The target is a helix-turn-helix transcriptional regulator from Alkalicoccobacillus, possibly a single domain of it. The site combines an early helix with loops near both ends of the chain, and the binder is a nanobody. All structures and outcomes here are computed predictions, not experimental measurements.

Target sequence: MYQITEPETPFAQFLSQHEITQQRMANMCGVSRETVRRLCKEDREPSVRSARRIIITLQDMDYKVDFDTFWDL

Starting nanobody: QVQLVESGGGLVQPGGSLRLSCAASGFSISKYWMNWYRQVPGQGLEWVTSIYTGGTAYYADSVKGRFTVSRDNPKSTVSLQMNSLKPEDTGVYYCMALAISRSLSNHWGQGTQVTVSS

Backbone model:
Amino acid sequence: MYQITEPETPFAQFLSQHEITQQRMANMCGVSRETVRRLCKEDREPSVRSARRIIITLQDMDYKVDFDTFWDL
Amino acid sequence: QVQLVESGGGLVQPGGSLRLSCAASGFSISKYWMNWYRQVPGQGLEWVTSIYTGGTAYYADSVKGRFTVSRDNPKSTVSLQMNSLKPEDTGVYYCMALAISRSLSNHWGQGTQVTVSS
């Protein structure tokens, strides 16, 4: 059973719901753990490079996501 | 004013079906993930399902194959079709809008009661 938490960013909620740690996400997509942590808390726009790396990584894991799933670009 | 309002709850026998609705007023849901949570007696709040801005949905293991979420952005509504209901599904179901932009606020509905009992 998933724990209710205070409202978070969509990216943070995605990682929690799919049991992907911030460290694992960072390792898989080649961005720093600090970058992942900030995207979980702040959810501004990532750099184009970071966003591309994240989206490609998640799509390679068979998630049906793209840029506008997480970020209002 | 901004609101989310759930409807469609009620009393149903085990194995039955219900369709919940969540209607947004005062804002468009197009920039929001729409979530369903339930408060089950003795267990606290539990995530049930999310439907992303593009329409892809994910479900808690306990409801996969029995529940289907959908969204209608032009009408600013979300629906939850609940089939093969079990007593364990009893609870207050909440609709929650999670903004994809920090310039928007999140919103919670007030809930609708679902009771699955003989």

Numbering is sequential along each chain, with no antibody scheme. At the start, the binder's W33 in CDR1 lies against target P10, Q13, F14, T69 and F70, and hydrogen-bonds to the T69 backbone. CDR2 meets target Q17 and H18, while CDR3 reaches P10 and D72.

Round 1 pairs Y52N in CDR2 with L98D in CDR3 and is far inferior by the score. Y52 had rested on target F14 and T69 and hydrogen-bonded to H18, while L98 covered P10 and Q13. The variant has no reliable pose. Burying a carboxylate against proline may be costly, but the two effects cannot be separated.

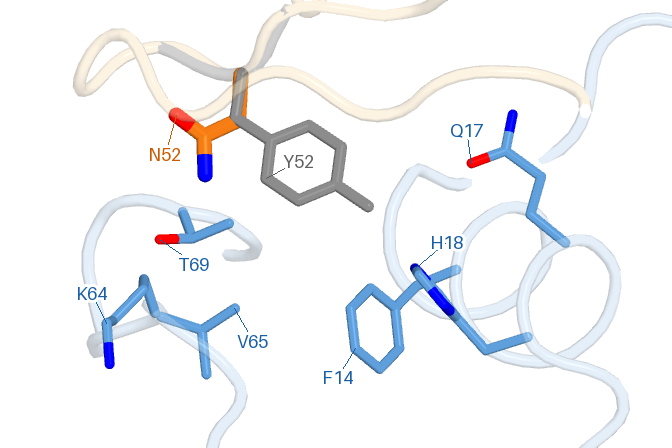
Y52N is laid onto the earlier pose near target F14, H18 and T69, with the old side chain gray, the new one orange and the target blue. Throughout, dashed lines are the polar contacts of just the one model drawn; the text counts only contacts that most of the models share.

Round 2, with Y52R and Y58W, is also far inferior to the start. Both CDR2 tyrosines had contacted target H18, and Y58 also met Y63. The bulkier replacements may fit poorly, though the prediction is too uncertain to show their contacts.

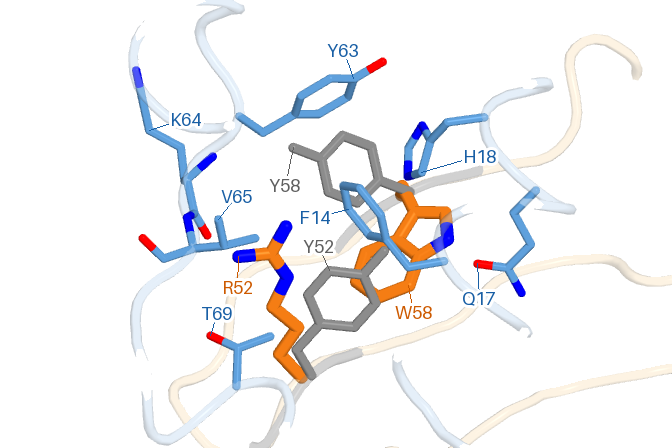
Y52R and Y58W are overlaid on the earlier pose beside target F14, H18 and Y63.

Round 3 makes K31N alone, and by the score it is far inferior. This CDR1 lysine had formed a salt bridge with target D72, which a short, neutral asparagine cannot replace. The binder is no longer placed with confidence, suggesting that the charge pair helps anchor it.

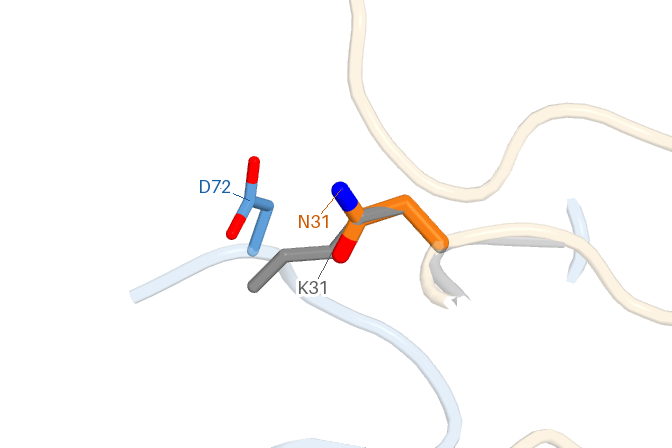
K31N is shown on the earlier pose next to target D72.

In round 4, K31Y with L98F proves far inferior to the start. Tyrosine offers no charge to target D72, and phenylalanine may crowd target P10 and Q13, but there is no dependable pose to confirm either explanation.

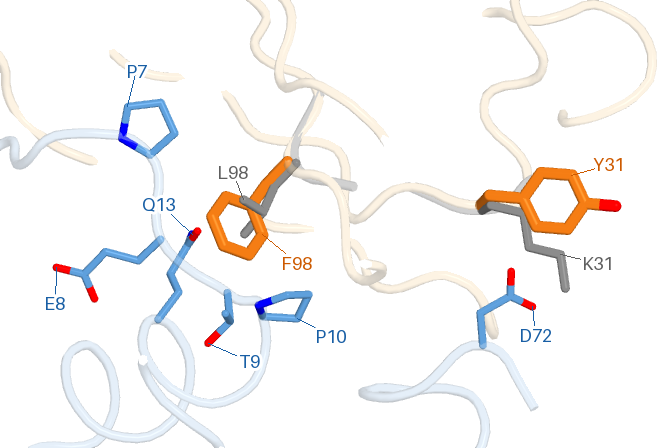
L98F and K31Y are laid onto the earlier pose with target P10, Q13 and D72.

Round 5 combines Y52R and L98F, again giving a far inferior design. Both original side chains touched the target's helix, and the variant cannot be reliably positioned there. Neither mutation is tested alone, so their shares of the loss are unknown.

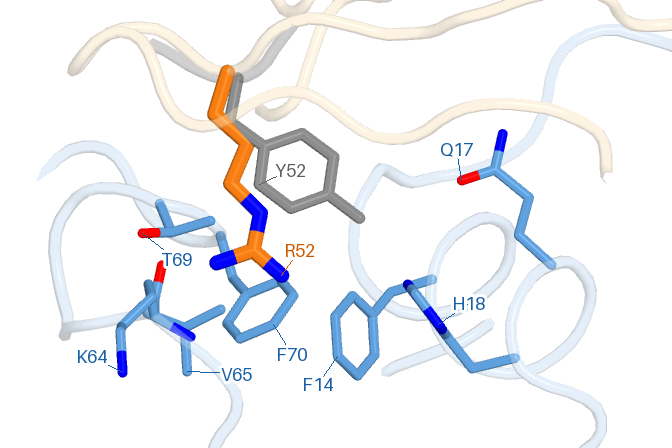
Y52R is superimposed on the earlier pose among target F14, H18, T69 and F70.

Round 6 tries Y52F, which is inferior by the score. Phenylalanine keeps the ring but lacks the hydroxyl for hydrogen bonding to target H18, and the pose becomes uncertain. In the starting design, a ring alone appears insufficient here.

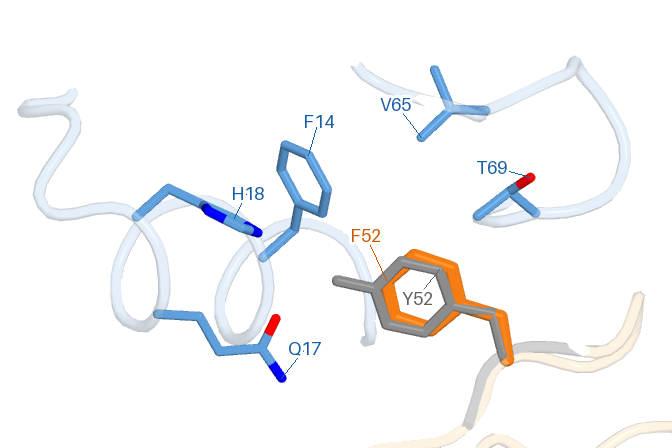
Y52F is shown with target F14, H18 and T69.

Round 7 changes CDR3 with S101K and R102Q, and the result is inferior to the start. K101 lies against target D72, as the serine did. Q102 removes a positive charge near target R44, hydrogen-bonds to the E42 and R44 backbones, and touches E45. The binder's I100 gains contacts too. These changes look favorable and do not explain the outcome.

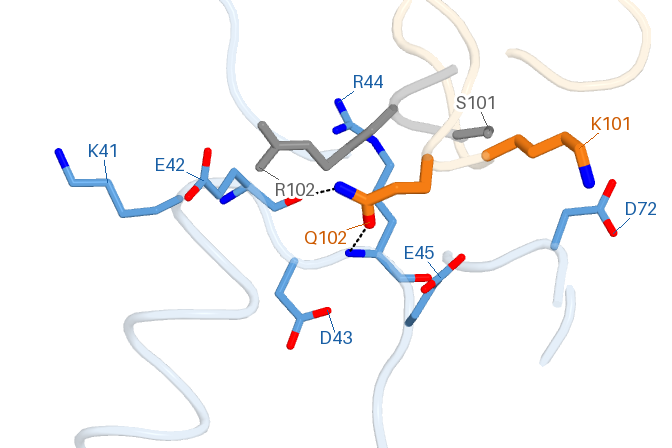
R102Q and S101K appear with target E42, R44, E45 and D72.

Round 8 introduces S50N in CDR2 and A99R in CDR3, and the pair is superior by the score. S50 hydrogen-bonded to target Q17, whereas the longer amide of N50 reaches both Q13 and Q17. A99 only grazed target P10, and R99 forms a salt bridge with D43. Either could account for the gain, and both carry forward in the best design so far.

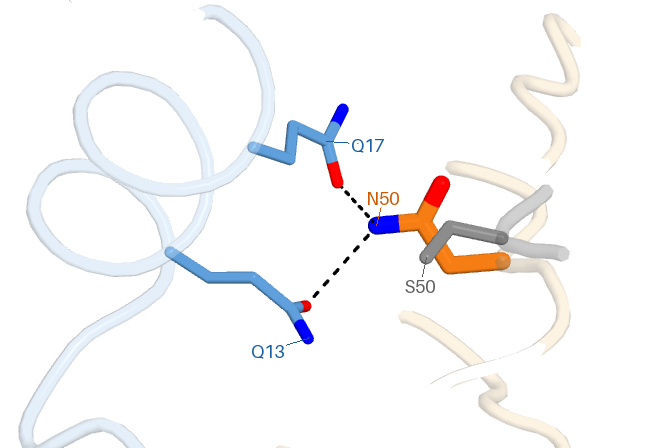
S50N is shown beside target Q13 and Q17.

Round 9 adds Y58S and I100T and is inferior to that design. Position 58 trades ring packing on target H18 for a hydrogen bond to Q17. T100 keeps target P10 but replaces packing on D72 with a backbone hydrogen bond. The binder also loses its N50 bond to Q13 and its M96 and L98 contacts with target E6 and P7. The new bonds apparently do not repay these losses.

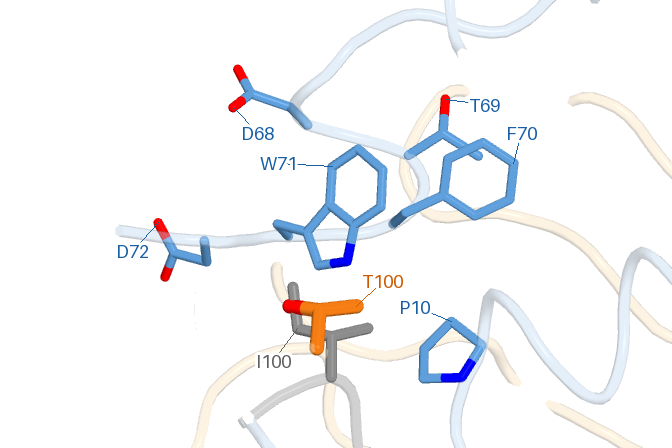
I100T is drawn with target P10, F70, W71 and D72.

In round 10, Y52D and T56I in CDR2 make a superior design, and both are kept. D52 gives up the tyrosine's packing on target F14 and its hydrogen bonds to Q17 and H18, and only brushes T69. I56, like the threonine, hardly touches target K64. Meanwhile the binder's I100 leaves target P10 and gains W71. The contacts offer no clear reason for the gain, but tyrosine at 52 is evidently dispensable in this setting.

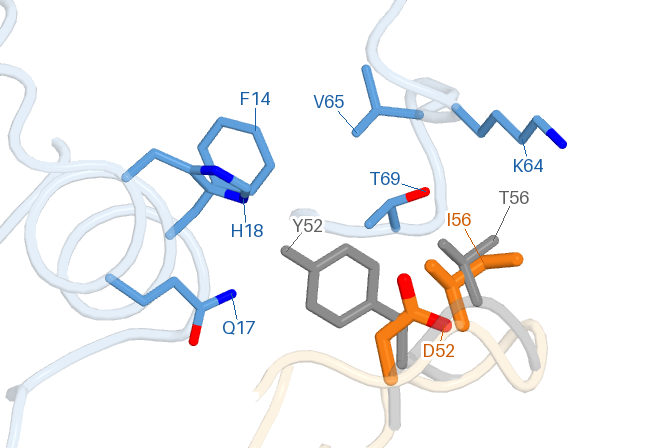
Y52D and T56I are shown with target F14, H18, K64 and T69.

Round 11, I56G with I100T, is far inferior to the best design so far. G56 makes no stable contact. T100 exchanges packing on target F70, W71 and D72 for contact with P10 and a backbone bond to D72, and the binder's S101 also slips off D72. Both variants carrying I100T fall behind, which suggests a preference for the larger hydrophobic side chain, although neither isolates it.

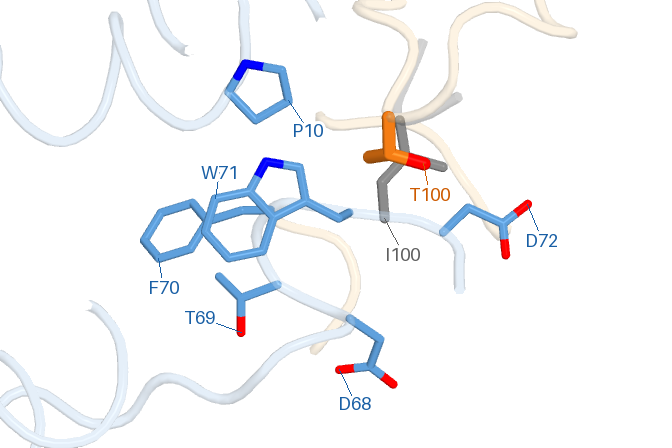
I100T appears among target P10, F70, W71 and D72.

Round 12 brings W33H and D52S, a far inferior combination by the score. W33 had spanned the target's helix and C-terminal loop, while D52 made little contact. No trustworthy pose emerges. The smaller, more polar ring at 33 is the likelier cause, though D52S may contribute.

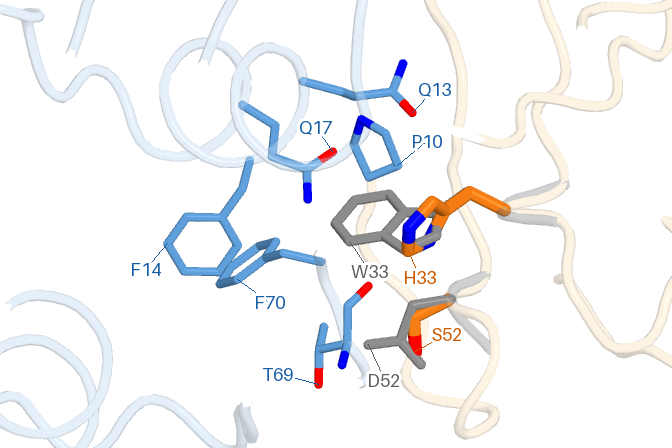
W33H and D52S are laid onto the earlier pose near target P10, F14, T69 and F70.

Round 13 makes the single mutation R99S, which is superior and carries forward. The arginine, by now paired with target E42, gives way to a serine with a backbone hydrogen bond to target R44. The binder's I100 also regains target P10. A small residue may let CDR3 settle more closely, outweighing the lost salt bridge.

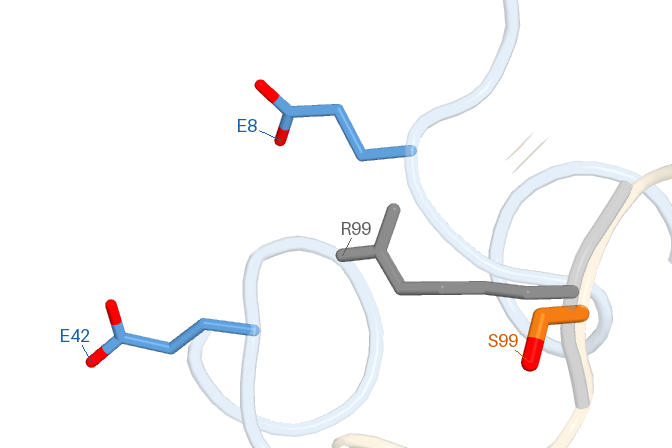
R99S is shown with target E8 and E42.

With Y58N and L98T, round 14 is far inferior to the new best design so far. Y58 had leaned on target H18, and L98 on P7, T9, P10 and Q13. Both replacements are smaller and more polar, so lost packing is plausible, but their placement is unreliable.

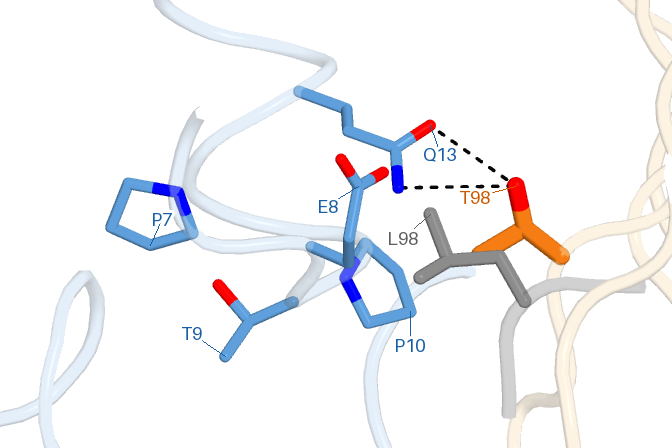
L98T is drawn beside target P7, T9, P10 and Q13.

Round 15 tests L98V, and by the score it is inferior. Valine keeps target T9 and P10 but no longer reaches P7 or Q13. Since it remains hydrophobic, leucine's extra length seems to matter.

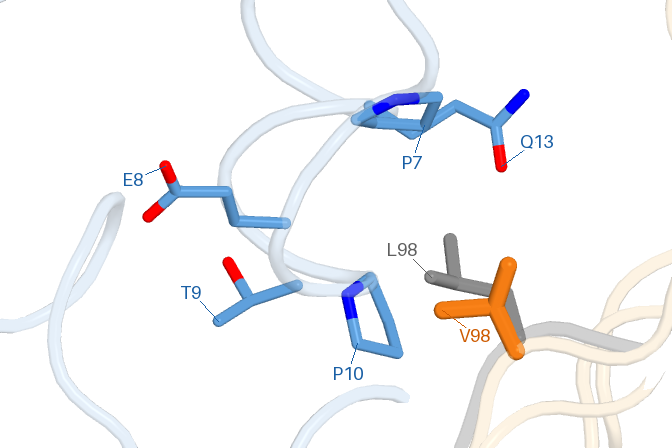
L98V is shown against target P7, T9, P10 and Q13.

Round 16 makes N50D, which is far inferior. Asparagine had hydrogen-bonded to target Q13 and Q17. Aspartate has nearly the same shape, but its side chain is charged and cannot donate a hydrogen bond, which may be why no convincing pose is found.

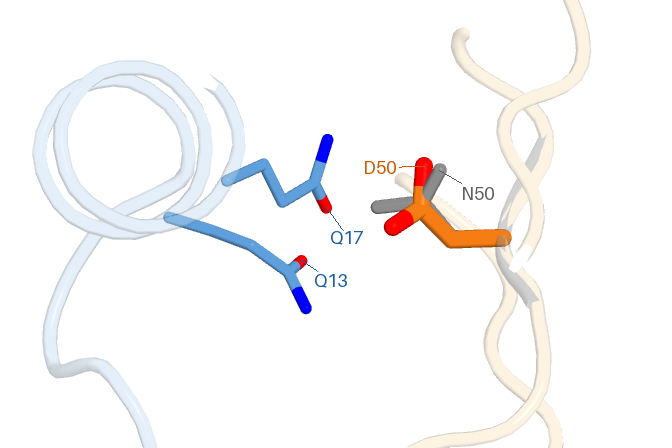
N50D is overlaid on the earlier pose beside target Q13 and Q17.

The best design overall comes from round 13. It carries S50N, Y52D, T56I and A99S, is far superior to the start by the score, and has a confidently predicted interface.

Final nanobody: QVQLVESGGGLVQPGGSLRLSCAASGFSISKYWMNWYRQVPGQGLEWVTNIDTGGIAYYADSVKGRFTVSRDNPKSTVSLQMNSLKPEDTGVYYCMALSISRSLSNHWGQGTQVTVSS

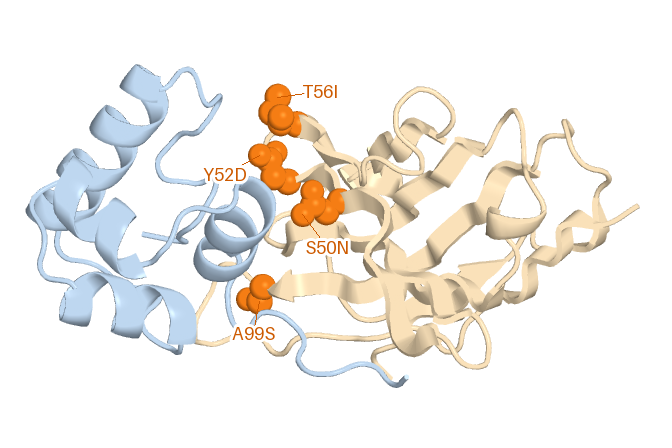
The final complex shows the target in pale blue and the binder in pale orange, with side chains that differ from the start as orange spheres.

The predictions favor a binder that covers the target's hydrophobic surface with well-fitted side chains: tryptophan at 33 across P10, F14 and F70, leucine at 98 along the stretch from P7 to Q13, and probably isoleucine at 100 between P10 and W71. Around these, they favor lysine at 31 opposite target D72, a neutral amide at 50 facing Q13 and Q17, and serine over arginine at 99. Tyrosine at 58 seems worth keeping against target H18, while the binder's D52 and I56 are supported only as a pair.

The predictions argue against removing the positive charge at 31, placing an acid at 50, or shortening the leucine at 98. Extra hydrogen bonds are no guarantee of better predicted binding, especially when they come at the cost of packing.